# Fitting an antibody to a KilAC domain

The surface this antibody covers combines a largely hydrophobic patch, where two helices meet, with exposed backbone and acidic side chains near the end of the target's chain. The target is a phage antirepressor KilAC domain-containing protein from Veillonella.

Target sequence: MAEYEPKVDYVDKILSSTNSMTVTQIAADYGLSAKALNKILHDAHIQRSVNGQWILYSDLMRKGYTKTKTHTYMTTDGRLECKASTRWTQKGRLMIHELLKKLGINAVCEEVA

Starting antibody Fv: VH: EVKLEESGGGLVQPGGSMKLSCAASGFTFSRYSMNWVRQSPEKGLEWVAEIKNKRNSYAIYYAESVKERFTILRDDSKSSVYLQMNSLRAEDTGIYYCSRKQTRIQGKPILGFEVWGAGTTVTVSS VL: DIQMTQSPTSLSASVGETVTITCRTSENAYGFLTWYQQKQGKSPQVLVYNTDELLDGVPSRFSGSGSGTQYSLKINSLQPEDFGTYYCQHVYHNIYTFGGGTKLEIK

Predicted starting complex, target first:
């Protein structure tokens, strides 16, 4: 029997899943912190910080790169509150991958020989 | 011990050709991108060419100043990288280093040349 | 194409002094700037990667800083072994660019 070592391609990993991801989850795939990835995206003029939250520039907002995911939770004093979080779509993850590749940064799985 | 040993330098006339060799030892050569970086008193360090590993389809990149005149090659079975230099010019004179790029330290990406040979001197002169 | 302007081109200093070398990039380097030290007659060696991360074995008197298009290497309390030439380097679109170098000499 011939030995087989499957090649892991991060683009194929992105394409095989329609789940949106947080910047923290994406950054981990590259060995980056969420802070580092957010700074790269900021410096690349993809997003800006508004009141402590990362917001896409208007020319990118409707291109399907992100989704807003809303969740509710109960405060310790019993009040129901709502928070929105930004999730990155498959399209957004491919754009981030291309940016990081231009910087010479590959996904960790792409460097396993 | 990780080593890179360049050879093949010497004197050559303008318009001439020369092939540099770099023999690697002490590491799994096929896992690394390999580079040529040259140095002259006038320009300091100047990156010349990169050939990526097999996982990256042996992709090749050249500095604009050498594009279409230089060809980078590798032979993983011999743990060697080569630089074929054609149509040589006076400004190609310098010390040519073979270098290995490190991709990560402690899981963090890095984008630098970690291992260098001692270099081989190329002199393009009448 | 990223252009890298390194200053000063040369610098004379005495043992014990503190010096700063700067590297300016024509485009944002995204904090992925590498500093090299090259001693006379030797090959270059990585000193600092990713702007401010010292390679293991590099003395703590070296420090890097910067962001965007402006980066610096600071050497506190110069020692005799610190004299040599320093280069910054960045990569973008698979093109590696070095600064022009800073020659640090004994005064």
């Amino acid at each position: 029997m011939a030995e087989y070592e499957p090649k892991v391609d991060y683009v194929d990993k992105i394409l095989s899943s329609t789940n949106s991801m947080t910047v923290t989850q994406i950054a981990a795939d590259y060995g980056l912190s969420a802070k580092a990835l957010n700074k790269i995206l900021h410096d690349a003029h993809i997003q800006r910080s508004v009141n402590g939250q990362w917001i896409l520039y208007s020319d990118l907002m409707r291109k399907g790169y992100t989704k807003t995911k809303t969740h509710t939770y109960m405060t310790t004093d019993g009040r129901l509150e709502c928070k929105a979080s930004t999730r990155w779509t498959q399209k957004g993850r491919l754009m981030i991958h291309e940016l990081l590749k231009k910087l010479g940064i590959n996904a960790v799985c792409e460097e396993v020989a | 011990e990780v080593k890179l040993e360049e050879s093949g330098g010497g004197l050559v006339q303008p318009g001439g050709s020369m092939k540099l060799s770099c023999a690697a030892s002490g590491f799994t050569f096929s896992r690394y991108s390999m580079n040529w970086v040259r140095q002259s008193p006038e320009k300091g360090l100047e990156w010349v060419a990169e050939i990526k590993n097999k996982r990256n389809s042996y992709a090749i990149y050249y500095a604009e100043s050498v594009k279409e005149r230089f060809t980078i090659l590798r032979d993983d079975s011999k743990s060697s990288v080569y630089l074929q230099m054609n149509s040589l010019r006076a400004e190609d004179t310098g010390i040519y280093y073979c270098s290995r790029k490190q991709t990560r330290i402690q899981g963090k990406p890095i984008l630098g040349f970690e291992v260098w040979g001692a270099g081989t001197t190329v002199t393009v002169s009448s | 194409d990223i252009q890298m302007t390194q200053s000063p081109t040369s610098l004379s200093a005495s043992v014990g002094e503190t010096v700063t070398i700067t590297c300016r990039t024509s485009e944002n380097a995204y904090g992925f700037l590498t500093w090299y030290q090259q001693k006379q007659g030797k090959s270059p060696q990585v000193l600092v990667y990713n702007t401010d991360e010292l390679l293991d074995g590099v003395p703590s008197r070296f420090s890097g800083s910067g962001s965007g298009t402006q980066y610096s290497l600071k050497i506190n309390s110069l020692q005799p072994e610190d004299f040599g030439t320093y280069y910054c380097q960045h990569v973008y679109h698979n093109i590696y660019t070095f600064g022009g170098g800073t020659k640090l000499e004994i005064k």

HC and LC mark the binder's heavy and light chains, each numbered sequentially, and residues with neither prefix are the target's. Every structure and outcome here is a computed view of the interface, with nothing measured at the bench.

At the start, LC Y30, LC F32 and LC Y92 cover the helical patch around I40 and L103. HC P109 and HC L111 sit against I105, while HC R55 and HC R104 hydrogen-bond to the target's backbone. Each mutant is built on the running best and compared with it.

1. What do HC R104H and LC V91M do together? Predicted binding is about the same, so the starting design stays the running best. The histidine keeps arginine's hydrogen bonds to the backbone of target Y30 and N106, and trades the E111 salt bridge for a hydrogen bond. LC M91 reaches G104. That salt bridge may be dispensable when the backbone bonds survive.

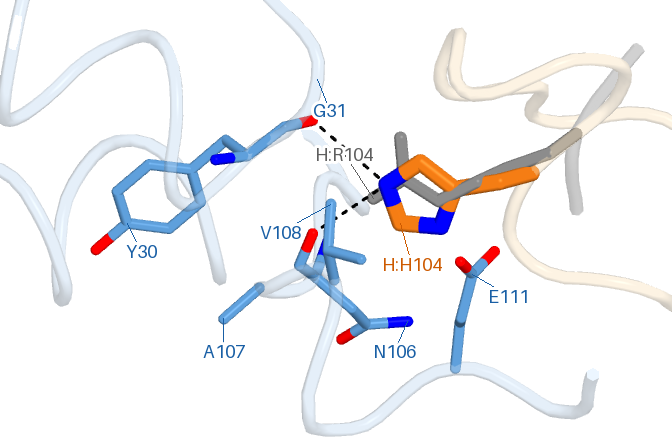
HC R104H near target Y30, N106, V108 and E111, with the old side chain gray, the new one orange and target residues blue. Throughout, dashed lines are the polar contacts of just the one model drawn; the description keeps to bonds found in a majority of the models.

2. How about HC L111F with LC Y30T? This mutant is predicted to bind far worse. HC L111 originally rests on G104 and I105, and LC Y30 spans I40, D43, A44 and L103. The mutant cannot be placed reliably, so crowding by phenylalanine and lost coverage from the small threonine are both only possibilities.

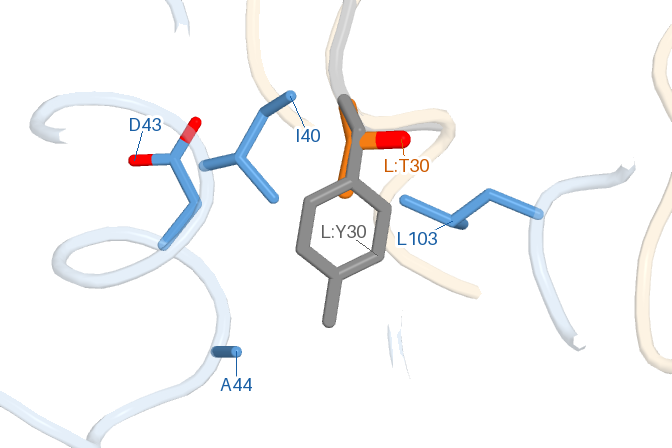
LC Y30T laid onto the earlier pose, beside target I40, D43, A44 and L103.

3. What happens with HC G107H and LC Y30V? Predicted binding is far worse, and no dependable pose emerges. HC G107 lies just within reach of target Y30 and G31, where a histidine may not fit. Valine is hydrophobic but probably too short to cover the tyrosine's patch. Either replacement could be responsible.

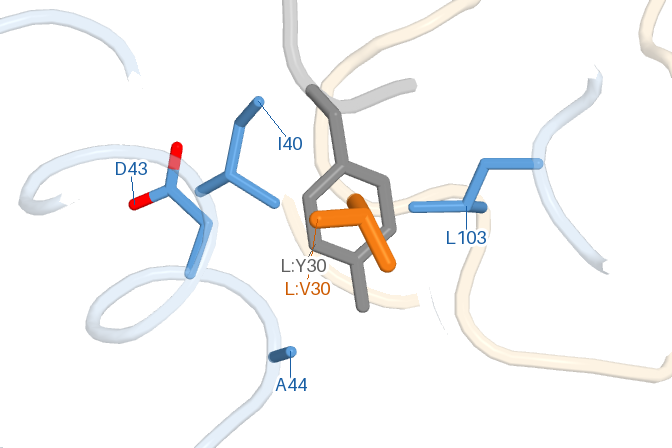
LC Y30V with target I40, D43, A44 and L103.

4. How do the neighbouring replacements LC Y92L and LC H93Q fare? The pair is predicted to bind better and becomes the running best. In this third light-chain loop, leucine only grazes K102 and L103, where tyrosine sat firmly. Glutamine keeps histidine's contact with K102, including a backbone-to-backbone hydrogen bond. These contacts do not explain the gain.

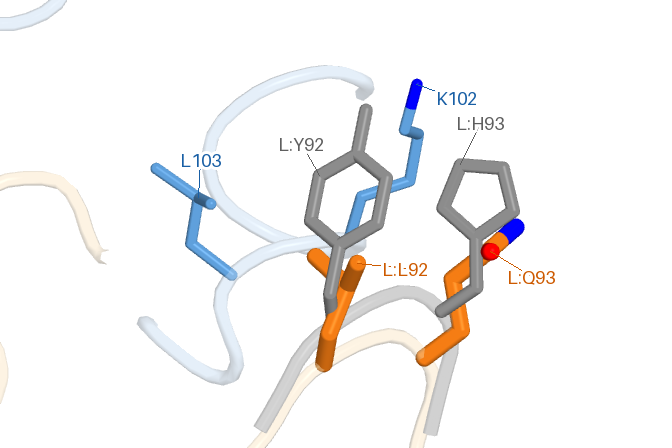
LC Y92L and LC H93Q beside target K102 and L103.

5. What comes of HC S57A plus LC Y30Q? The mutant is predicted to bind far worse. HC position 57 makes no lasting contact before or after. LC Q30 still meets D43, A44 and L103 but loses I40, while LC F32 picks up L103. A flexible polar side chain seems a poor substitute for a broad ring on this patch.

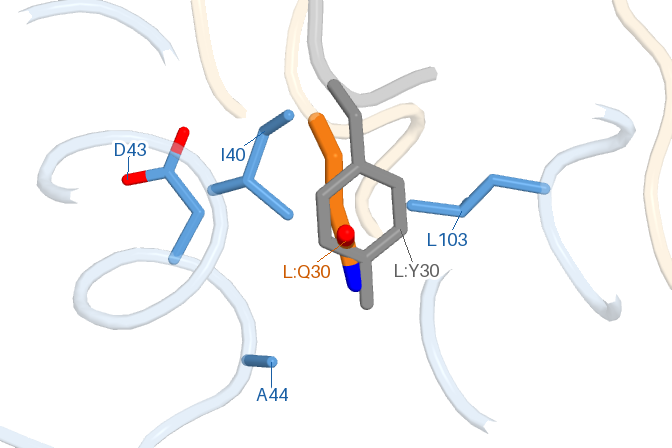
LC Y30Q shown with target I40, D43, A44 and L103.

6. And HC R55K with LC Y30E? Predicted binding is again far worse, with no trustworthy placement. In the running best, HC R55 hydrogen-bonds to the backbone of E110 and V112, which lysine's single amino group may struggle to bridge. Glutamate at LC position 30 would remove the ring and bring negative charge near D43.

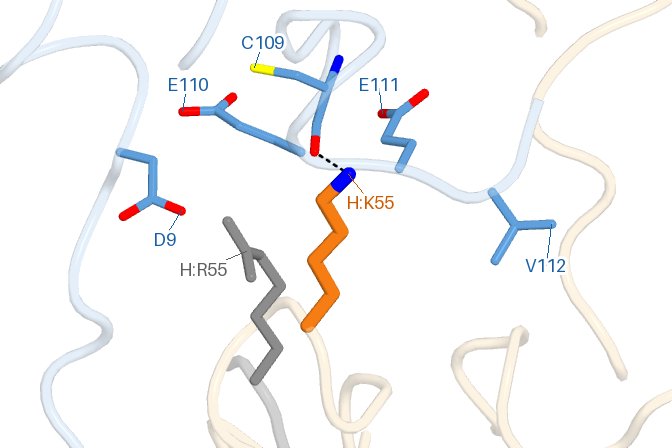
HC R55K near target D9, C109, E110 and V112.

7. Do HC N56D and LC L92I change the picture? They are predicted to bind worse. HC position 56, previously without a steady partner, gains a salt bridge to K7, and isoleucine sits more firmly on K102 and L103 than leucine does. The added contacts leave the decline unexplained.

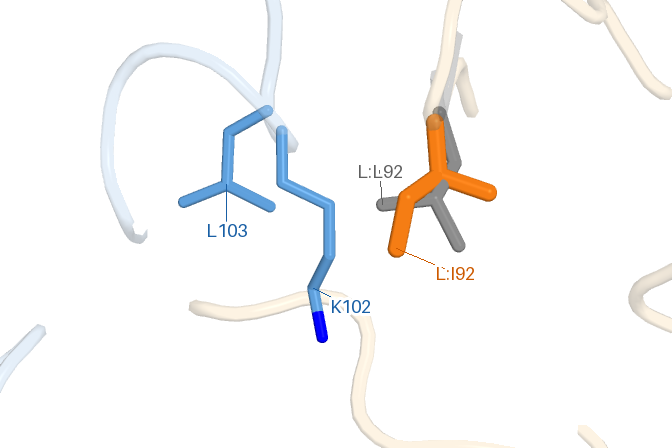
LC L92I next to target K102 and L103.

8. What follows from HC R31S and HC R104W? The result is far worse predicted binding and an uncertain pose. HC R31 had rested on A113, while HC R104 bonded to the backbone of target Y30 and N106 and paired with E111. Since histidine was tolerated at HC position 104, tryptophan's bulk or bonding geometry is a likelier problem there than lost charge.

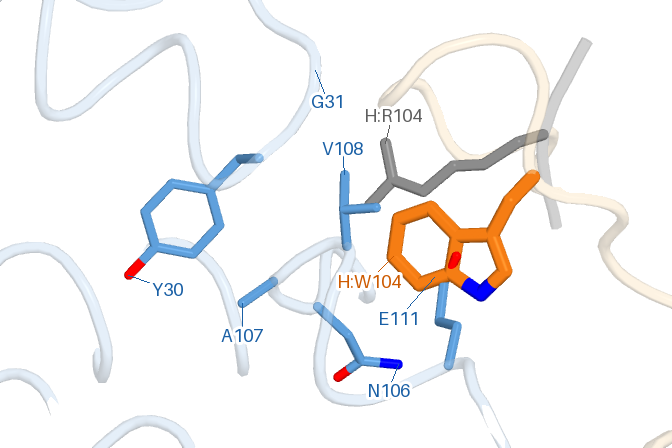
HC R104W laid onto the earlier pose, among target Y30, N106, V108 and E111.

9. Where do HC R55N and LC V91W lead? This mutant is predicted to bind far worse and cannot be positioned with confidence. Asparagine probably lacks arginine's reach to the E110 and V112 backbone. Tryptophan may also crowd the spot where LC V91 skims L103, although the more flexible methionine was tolerated there.

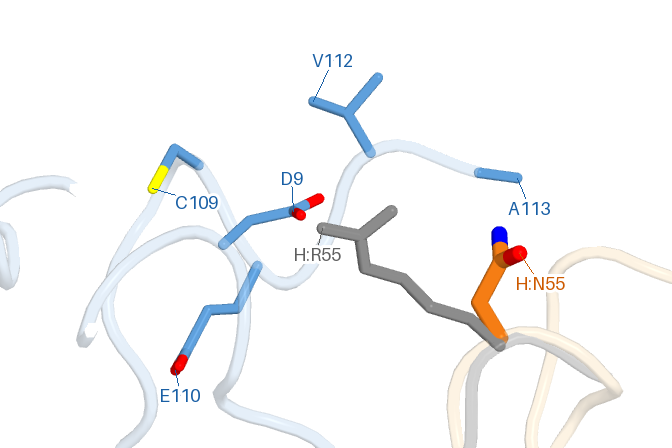
HC R55N laid onto the earlier pose, near target C109, E110 and V112.

10. What is the effect of HC P109M with LC L92G? Predicted binding is far worse, and the antibody adopts a different pose. Proline had nestled against target L32 and I105, whereas methionine only brushes G31, S33 and A36. LC G92 has no steady contact with the target. Both replacements add backbone freedom, which may unsettle their loops.

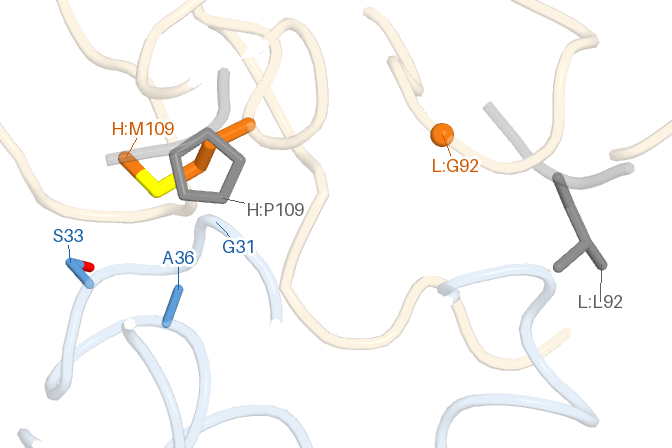
HC P109M and LC L92G, with the old binder laid onto the new pose near target G31, S33 and A36.

11. How does the trio HC R31K, LC F32Y and LC V91M do? It is predicted to bind better, and all three enter the running best. HC K31 gives up A113, LC Y32 keeps I40 and I105, and LC M91 lightly meets K102 through G104. HC R55 gains a bond to the C109 backbone but also approaches the like-charged K7. No single replacement clearly accounts for the improvement.

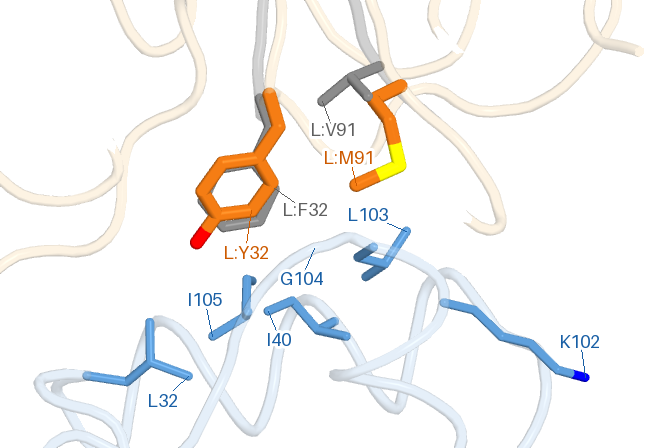
LC F32Y and LC V91M with target I40, K102, L103, G104 and I105.

12. What about LC Y32L with the reversal LC M91V? This mutant is predicted to bind better and takes over as the running best. Leucine contacts L103 instead of I40 and I105, valine just reaches L103, and the pose shifts. HC N56 now bonds to the E110 backbone. HC K101 bonds to the G104 backbone and pairs with E111 as HC R104 loses that salt bridge. The benefit may come from this reseating of the heavy chain.

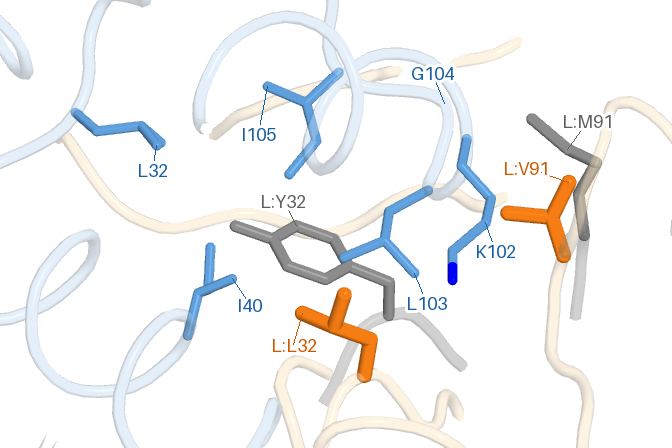
LC Y32L and LC M91V among target I40, L103, G104 and I105.

13. How do HC S57Y and HC L111I compare? Together they are predicted to bind worse. Tyrosine adds a contact with K7, but isoleucine keeps only I105 of leucine's partners, dropping G104. HC K101 loses its G104 and E111 bonds, and HC T103 its backbone pairing with A113. Branching closer to the backbone at HC position 111 may disturb this loop.

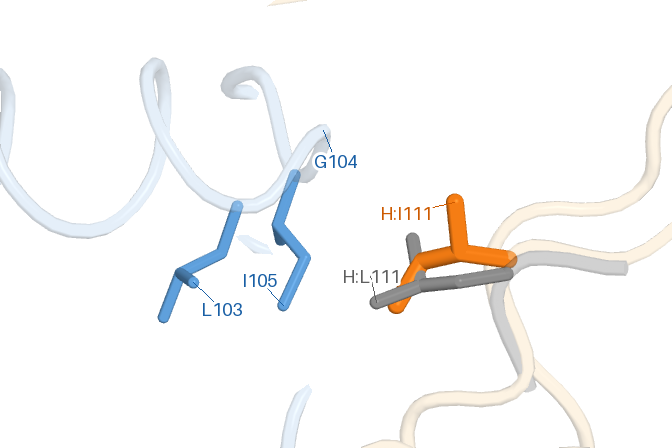
HC L111I beside target L103, G104 and I105.

14. What does HC N56D do alongside LC G31L? Predicted binding gets worse. Aspartate loses asparagine's hydrogen bond to the E110 backbone and only grazes K7. Leucine leans on K39, which glycine scarcely reached, and the pose shifts, with HC K101 losing its bonds. Both mutants carrying HC N56D decline, perhaps because acidic target residues lie nearby, though neither isolates it.

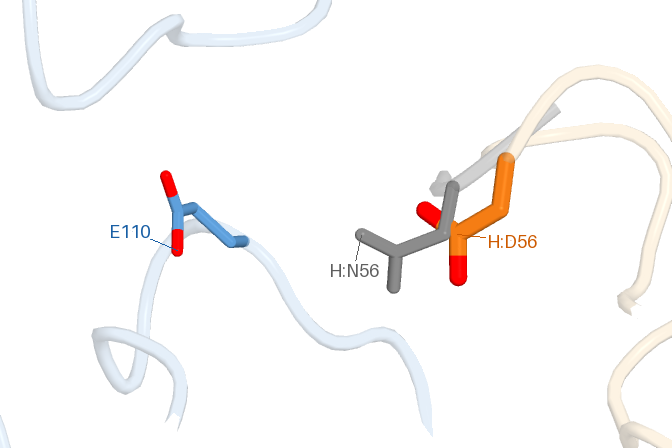
HC N56D with target E110.

15. What results from HC N56Q and HC T103S? Predicted binding is essentially unchanged, and the running best stands. Glutamine swaps the E110 backbone bond for contact with E111. Serine gives up threonine's hold on I105, E111 and A113, merely skimming E111. HC K101 again loses its bonds, so that loss need not be costly. New contacts, including a bond from HC N53 to the E111 backbone, may compensate.

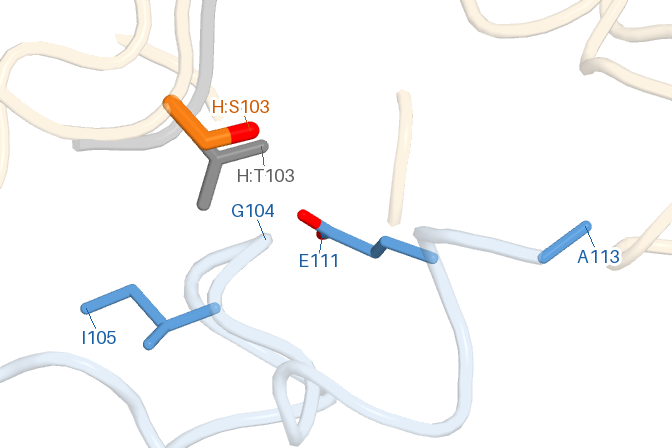
HC T103S near target G104, I105, E111 and A113.

The overall best is mutant 12, which carries HC R31K, LC F32L, LC Y92L and LC H93Q relative to the start. It is predicted to bind far better than the starting design, with a confidently modelled interface.

Final sequence: VH: EVKLEESGGGLVQPGGSMKLSCAASGFTFSKYSMNWVRQSPEKGLEWVAEIKNKRNSYAIYYAESVKERFTILRDDSKSSVYLQMNSLRAEDTGIYYCSRKQTRIQGKPILGFEVWGAGTTVTVSS VL: DIQMTQSPTSLSASVGETVTITCRTSENAYGLLTWYQQKQGKSPQVLVYNTDELLDGVPSRFSGSGSGTQYSLKINSLQPEDFGTYYCQHVLQNIYTFGGGTKLEIK

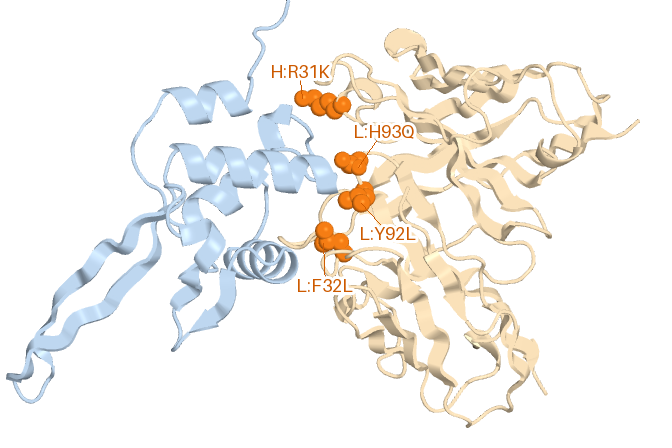
The final complex, with the target pale blue, the binder pale orange and side chains that differ from the start as orange spheres.

So what does this target want? On the helical patch, the predictions favor tyrosine at LC position 30, covering A44 and L103. Around it they favor moderately sized hydrophobic side chains, with LC L32 against L103 and LC L92 against K102, while LC Q93 pairs with the K102 backbone.

From the heavy chain, they favor hydrogen bonds to exposed backbone, supplied by the long arginine at position 55, the neutral amide at 56 and arginine at 104, where histidine also appears acceptable. HC L111 covers G104 and I105, and HC P109 may hold that loop in shape. The choice of partner for E111 looks more flexible.

Because replacements always came in groups, the warnings are inferences. The predictions argue against small or polar stand-ins for the LC Y30 ring, shortening HC R55, aspartate at HC position 56, tryptophan at HC position 104 or LC position 91, reshaping HC L111, and loosening the contact loops. Extra contacts alone do not ensure better predicted binding.